# A minibinder for bacterial RNA polymerase subunit sigma-70

Target sequence: MLDPDVVLRADGAAVRAGATREVCGAASVADTFSGRARLAQAALVNGAVGAVWAPGGRPRVVFGFTITRGKIVGIDLVADPERLRQLDLAVLDD

Starting binder, 68 residues: SSLEEEVRSNKKLRKELKELAAEAAKAIFEAGGKSKSPKSLYSLERFLARILKRVIRRYEEEIAAAAQ

Here is the predicted structure of the unmutated complex.
């Protein structure tokens, strides 16, 4: 499912909130996600596969996934309020 | 959205999404108490499988609705 060379990239707002700007490799990316990803809900992000962490119903972090040949090769964390406002989000119930 | 229209009209993209759906369904089925990976990797894979399964279900529902 994850490409061994998957790359996670975080925007400036996410980095200021404690994320690492760029993480490479499935094991390293998984270590970064430890514990907090469970709270994220599935979402369509501009019509594509994504997830959103929205405590209290307000989106704070959006996850975008880049999929190539049946593998996740990229993950983008968007936390900048201006960028979040520009996204077309459809949060999906579990 | 123009991406939703692209999914409907692009046979290659639909095939990739269907293959991803099958892989996600298999991963969720196998994740029910089975672990061969380090804890953090297993946890992330379960999270991703959950997200993918849910989104694929939404796409399948939309494709079925459009066919009627």
């Amino acid at each position: 499912m994850l490409d061994p060379d998957v790359v996670l990239r975080a925007d400036g707002a996410a980095v200021r909130a404690g994320a690492t700007r760029e993480v490479c490799g499935a094991a390293s990316v998984a270590d970064t996600f430890s514990g907090r990803a469970r709270l994220a809900q599935a979402a369509l992000v501009n019509g594509a596969v994504g997830a959103v962490w929205a405590p209290g119903g307000r989106p704070r972090v959006v996850f975008g996934f880049t999929i190539t040949r049946g593998k996740i090769v990229g993950i983008d964390l968007v936390a900048d309020p201006e960028r979040l406002r520009q996204l077309d989000l459809a949060v999906l119930d579990d | 959205s123009s991406l939703e229209e692209e999914v409907r009209s692009n046979k290659k993209l639909r095939k990739e999404l269907k293959e991803l759906a099958a892989e996600a369904a298999k991963a969720i089925f196998e994740a029910g108490g089975k672990s061969k990976s380090p804890k953090s990797l297993y946890s992330l894979e379960r999270f991703l499988a959950r997200i993918l399964k849910r989104v694929i279900r939404r796409y399948e529902e939309e494709i079925a609705a459009a066919a009627q």

The site on sigma-70 is largely hydrophobic. It includes the target's N-terminal M1 and L2, helical residues such as A30 and F33, and strands carrying A42, L44, V49, F65, I67 and I72. Every structure and outcome here is computed, not measured.

Each mutant is compared with the parent, the best design up to that point. Substitutions are always in the binder, and target residues are identified as such.

## Helix 1 and its partner, helix 2

Does the N10L mutant gain or lose affinity for the target compared with the starting design?

Prediction: It gains a great deal and becomes the parent. The starting binder cannot be placed reliably on the target, whereas the mutant settles with L10, in helix 1, against target V49. Leucine probably suits this nonpolar spot because, unlike asparagine, it has no amide needing hydrogen-bond partners.

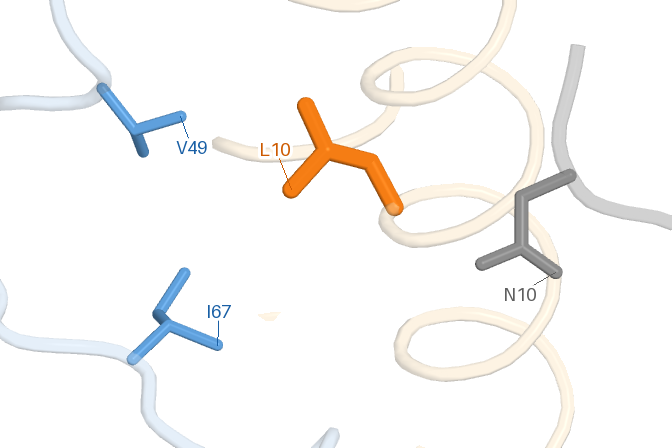
N10L beside target V49 and I67, with the binders overlaid, the old side chain gray, the new one orange and target residues blue. These views use one predicted model apiece and draw its polar contacts as dashes; the text goes by what most predictions agree on, which may be fewer bonds.

How does binding shift, if at all, with L13N/L20F/L41F?

Prediction: It shifts downward, so the parent stays. L13 lies against target M1, I67 and I72, while asparagine finds no lasting partner. Position 20 moves from target M1 to I67, G70 and I72, and F41 covers more of the target helix. These gains may not repay the lost leucine packing and the release of target M1 by binder E16 and L17.

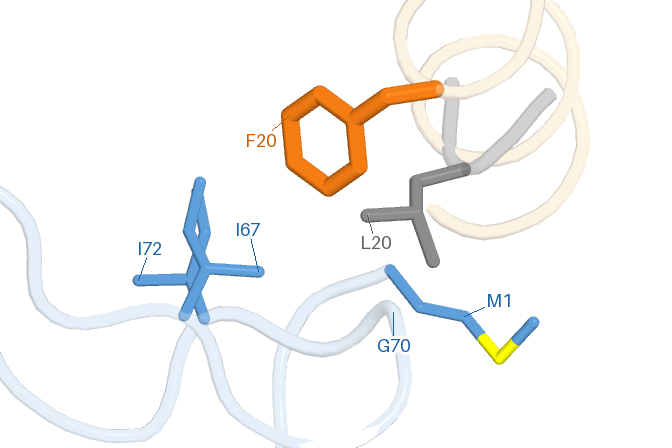
L20F, with the binders overlaid, near target M1, I67, G70 and I72.

Is L10Y/L17V/I51R worth pursuing for binding?

Prediction: No, it binds far worse. In the parent, L10 meets target V49, L17 meets target M1, and I51 covers target A42 and A51. The mutant has no dependable placement, so its contacts cannot explain the loss. Burying arginine's charge or crowding the interface with tyrosine are plausible causes.

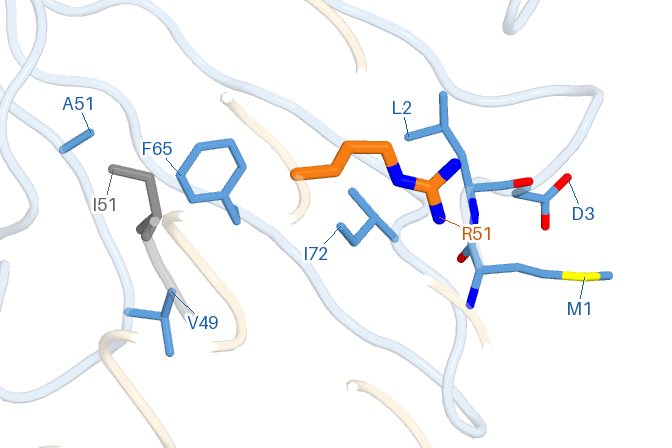
I51R laid onto the parent's pose, near target V49, A51, F65 and I72.

In what direction, if any, would L20T/A27K/L44F move binding?

Prediction: Upward, and all three substitutions carry forward. F44 in helix 2 keeps the leucine's contacts with target L2, V29, A30 and F33 and also reaches target I75. Position 20 lets go of target M1, and position 27 has no stable contact before or after. Better filling of a hydrophobic pocket is a likely reason, though L44F is not tested alone.

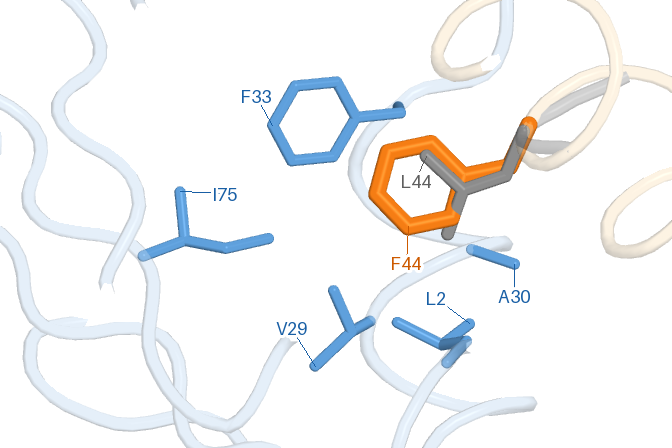
L44F among target L2, V29, A30, F33 and I75.

Will L13E/E16Y/V55F let the binder engage the target more strongly?

Prediction: No, far less strongly. E13 gives up the leucine's hydrophobic contacts, and Y16 loses the hydrogen bond to the backbone of target M1, only grazing target G70. F55 extends beyond target L44 and V49 to A42, A43 and L92, but binder L10 and L52 leave target V49. A misplaced charge and an oversized ring could both contribute.

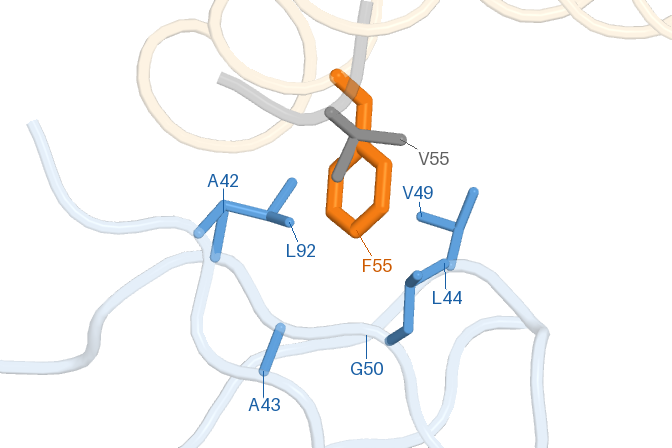
V55F beside target A42, A43, L44, V49 and L92.

## Along helix 2

Does E45K/F47E/Y59W weaken or strengthen binding?

Prediction: It weakens binding greatly. The parent's F47 rests on target F33 and A40, its Y59 lies on target L44 and hydrogen-bonds to the backbone of target G47, and its E45 only brushes target L2. No convincing complex emerges for the mutant. Trading a packed ring for a carboxylate looks costly, but the effects cannot be separated.

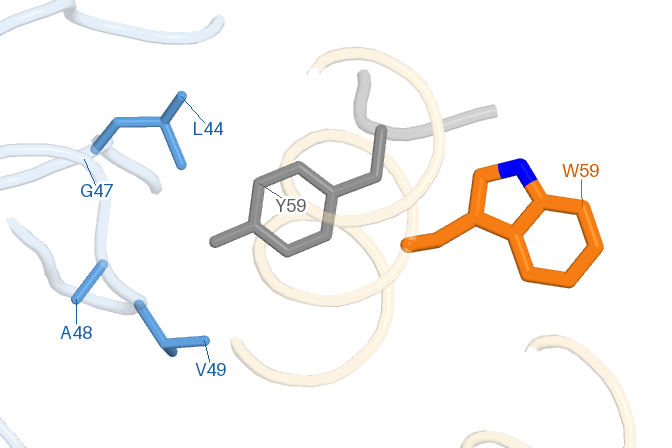
Y59W laid onto the parent's pose, near target L44, G47, A48 and V49.

Does L41Q gain or lose affinity relative to the parent?

Prediction: Neither; affinity is about the same, and the parent is kept. L41 only skims target L2, A26 and A30, and glutamine skims target A30. The position seems to lie at the rim, where a polar side chain can stay hydrated.

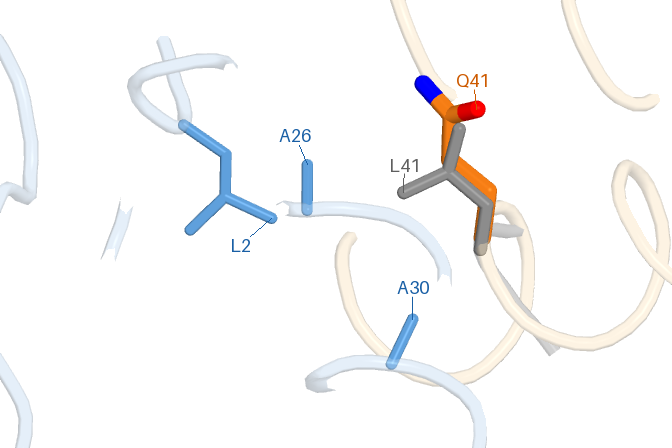
L41Q near target L2, A26 and A30.

What shift in binding, if any, comes with R8K/K18R/E45N?

Prediction: Essentially none. Positions 8 and 18 in helix 1 have no regular target partner in either design, and both keep their positive charge. N45 brushes target L2 just as E45 does, suggesting that this negative charge is dispensable.

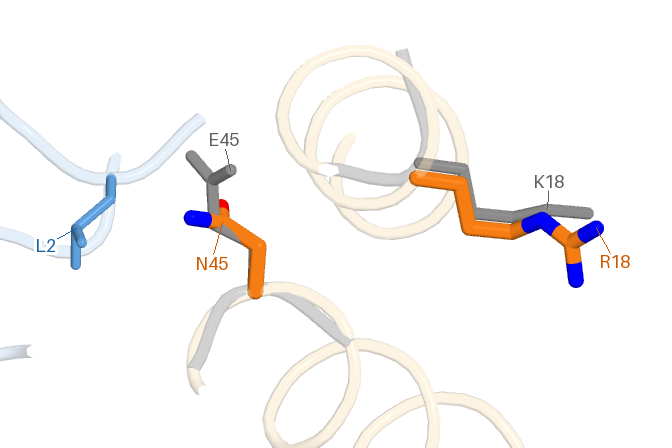
E45N and K18R, shown with target L2.

Is Y59I worth pursuing for binding?

Prediction: No, it binds much worse. Isoleucine loses both the packing against target L44 and the hydrogen bond to the backbone of target G47, presumably because it lacks tyrosine's reach and hydroxyl. The effect extends to helix 1, where L10 leaves target V49 and L13 leaves target M1 and I67. Y59 thus appears to help seat the whole binder.

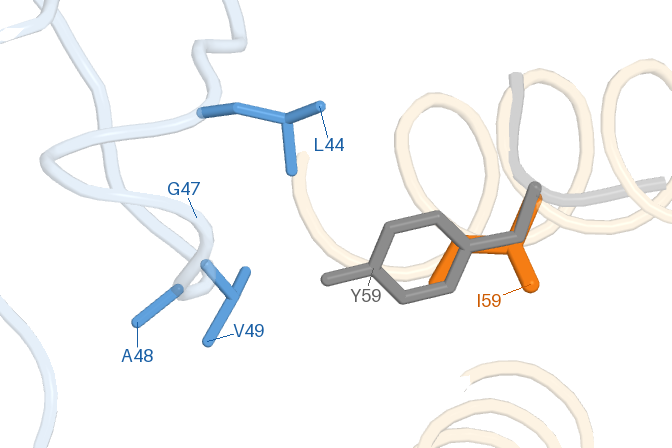
Y59I beside target L44, G47, A48 and V49.

Which way, if any, would I51V/V55L/Y59F move binding?

Prediction: Downward. V51 keeps target A42 but not A51, and L55 adds target L92 while binder L52 loses target V49. F59 still lies on target L44 but has no hydroxyl to bond with target G47. That missing bond is a reasonable suspect, given Y59I, though this mutant does not isolate it.

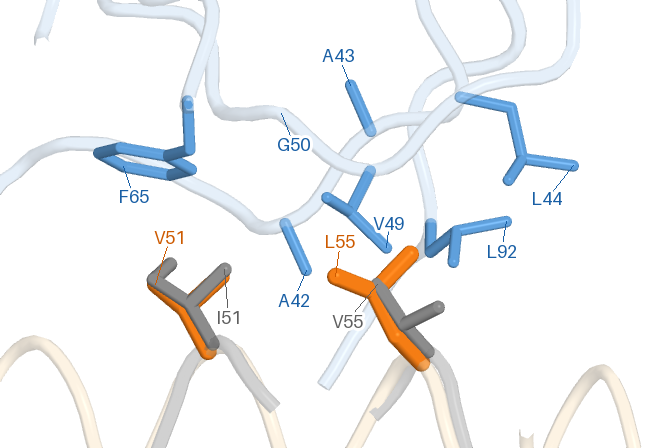
V55L and I51V near target A42, L44, V49 and L92.

Will S37D/L48M/R58W make the binder hold the target more strongly?

Prediction: No, about as strongly. Methionine, flexible and nonpolar, takes over the contacts of L48 with target F65 and I72. D37 settles against target A27, and W58 keeps target L92 while adding target L44. Losses elsewhere, including binder L13 against target I72, may offset these additions.

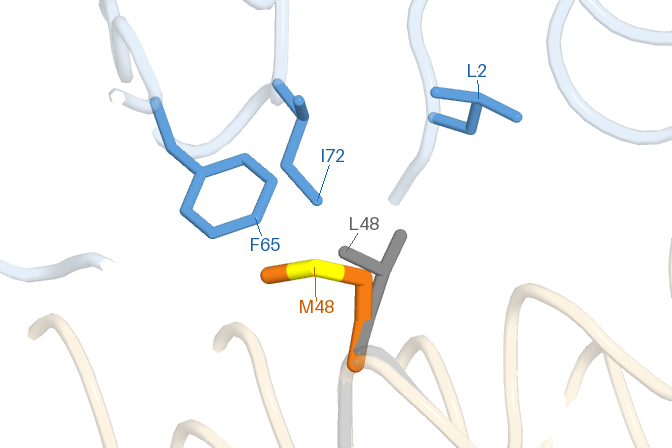
L48M beside target L2, F65 and I72.

## Around target M1 and F33

Does L13A/S40V/F47W weaken or strengthen binding?

Prediction: It weakens binding. A13 makes a backbone hydrogen bond with target M1 and touches target G70, but no longer reaches target I67 or I72. V40 cannot make serine's hydrogen bond to target D31. W47 keeps target F33 and spreads onto A37, A51 and F65, so broader contact at one position does not ensure a better design.

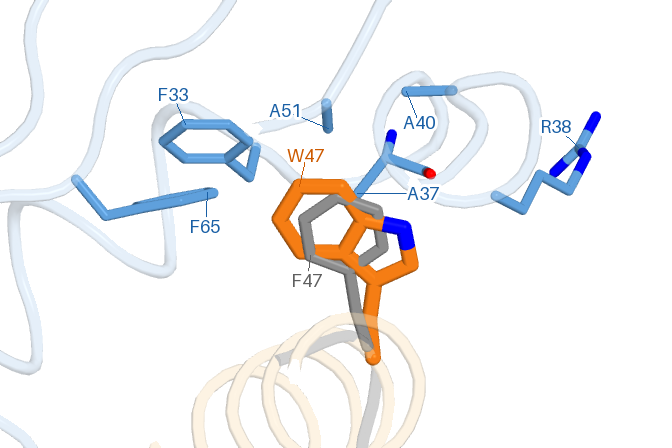
F47W among target F33, A37, A40, A51 and F65.

Is affinity gained or lost with L13Y/S40M/F47I?

Prediction: It is lost, by a wide margin. Y13 keeps the leucine's partners and adds hydrogen bonds to the target backbone, so its own contacts do not explain the drop. M40 loses the bond to target D31, I47 exchanges target A40 for S34, A37 and R38, and binder E16 loses its bond to target M1. Removing the aromatic ring beside target F33 may be part of the cost.

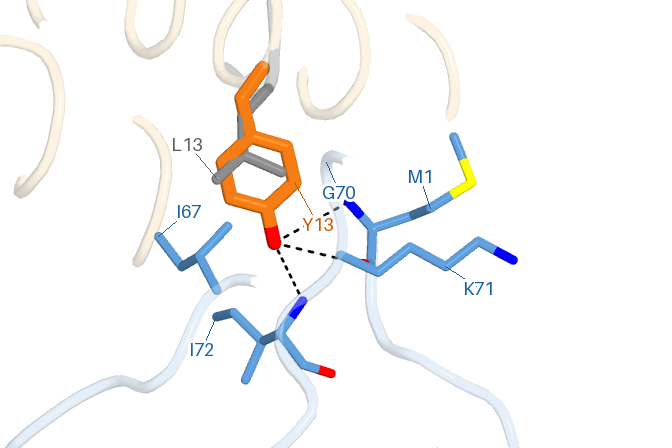
L13Y beside target M1, I67, G70, K71 and I72.

Is L10N/K27A/F44L worth taking further for binding?

Prediction: No, it binds far worse. All three positions return to their starting residues. N10 loses target V49, binder L44 falls short of target I75, and position 27 remains uninvolved. Binder L13 also comes away from target M1, I67 and I72. The large effect of N10L alone suggests that position 10 accounts for much of this.

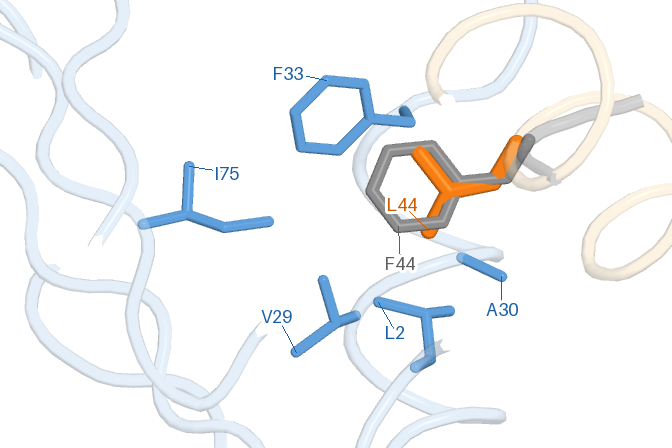
F44L among target L2, V29, A30, F33 and I75.

## Target A42 and the edges of the site

In what direction, if any, would E16D/L41Q/R54K move binding?

Prediction: Sharply downward. D16 loses target M1, K54 keeps target A42 but loses L92, and binder Q41 rests on target A26 and A30. Helix 1 seems to slip, with L10 and L13 shedding contacts. Since L41Q alone is neutral, the cause probably lies in the other substitutions or in the combination.

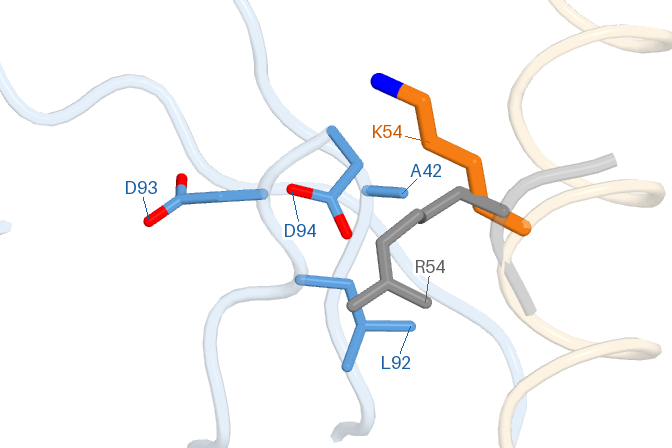
R54K near target A42, L92, D93 and D94.

Will S40R/L41Q/E45N let the binder engage more strongly?

Prediction: No, about as strongly. R40 replaces serine's hydrogen bond with bonds to the backbone of target D31 and F33. Binder Q41 bonds to the backbone of target A27, and N45 drifts clear of target L2. Exposed hydrogen bonds compete with water, which may be why these bring no net benefit.

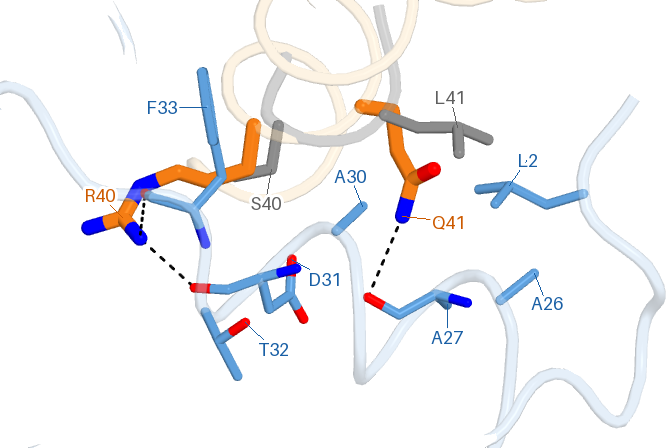
S40R and L41Q beside target A27, A30, D31 and F33.

Does I51V by itself weaken or strengthen binding?

Prediction: Neither; binding is steady. Valine, one carbon smaller, gives up target A51 but stays on A42, while binder V55 picks up target L92. This tolerance suggests that the decline with I51V/V55L/Y59F involves position 55 or 59.

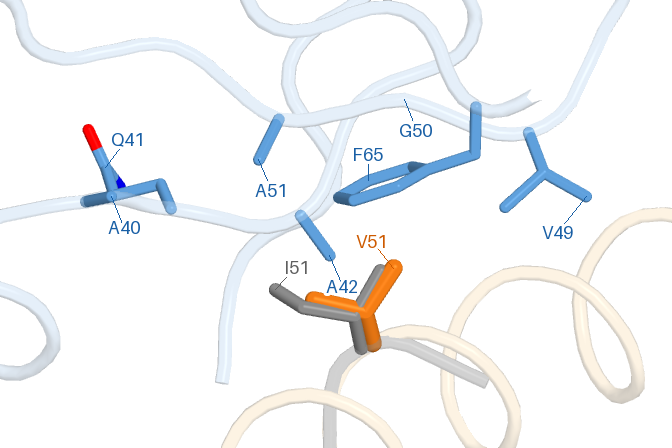
I51V near target A42, V49, A51 and F65.

Does E16D alone gain or lose affinity compared with the parent?

Prediction: Neither; affinity is roughly conserved. The shorter aspartate still touches target M1 but loses the hydrogen bond to its backbone, so that bond appears dispensable. With E16D and L41Q each neutral, the drop with E16D/L41Q/R54K points to R54K or to the substitutions acting together.

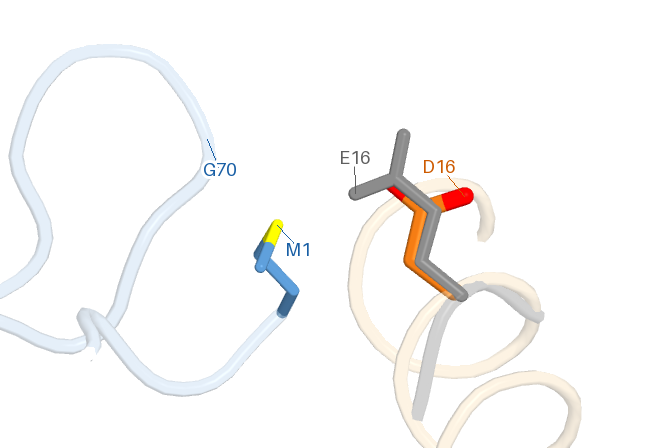
E16D near target M1 and G70.

How does binding shift, if at all, with E16K/T20Q/P38L?

Prediction: It shifts upward, and all three substitutions are kept. Where T20 has no lasting contact, the longer Q20 lies against target M1 and L2 and hydrogen-bonds to the backbone of L2. K16 stays on target M1 without glutamate's hydrogen bond, and binder L17 moves from target M1 to L2. Position 38 remains off the interface, though replacing proline could steady helix 2. Q20 offers the most direct explanation, but it is not tested alone.

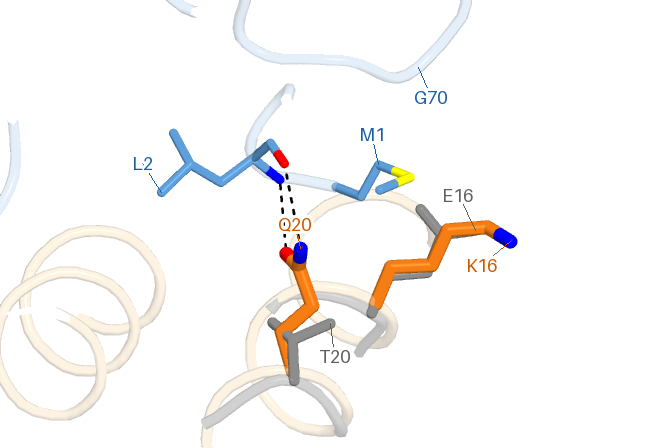
E16K and T20Q beside target M1, L2 and G70.

## The interface as a whole

The best design carries N10L/E16K/L20Q/A27K/P38L/L44F relative to the start. It is predicted to bind far better, with a confidently modelled interface.

Final sequence: SSLEEEVRSLKKLRKKLKEQAAEAAKKIFEAGGKSKSLKSLYSFERFLARILKRVIRRYEEEIAAAAQ

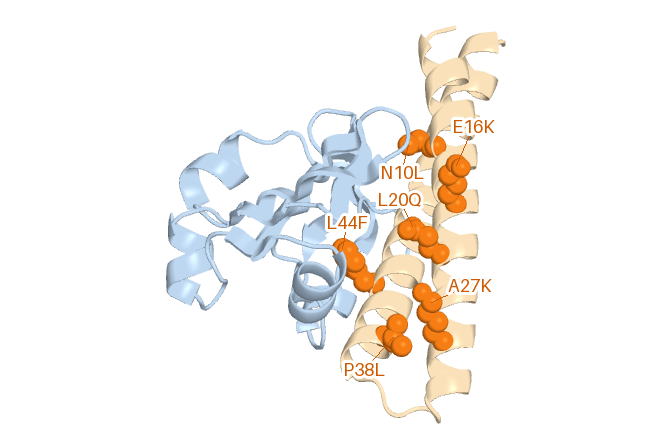
The final complex, with the target pale blue, the binder pale orange and side chains that differ from the start as orange spheres.

The predictions favor two helices presenting a hydrophobic face, with a few hydrogen bonds to the target backbone. The clearest evidence, from single substitutions, is for leucine at binder position 10 against target V49, and tyrosine at 59 reaching target L44 and G47. Combined substitutions support phenylalanine at 44 in the pocket ending at target I75, and glutamine at 20 beside the target's N-terminus. They also favor keeping L13 against target M1, I67 and I72, F47 against target F33, and R54 against target A42 and L92.

Medium-sized nonpolar side chains at binder positions 48, 51, 52 and 55 complete the face, with methionine tolerated at 48 and valine at 51. Rim positions 40, 41 and 45 accept polar replacements without predicted gain. The predictions argue against polar or charged residues in the hydrophobic center, against shortening Y59, and against adding bulk just to touch more of the target: every mutant with a larger aromatic residue at 10, 13, 47 or 55 is expected to bind worse, although each also carries other substitutions.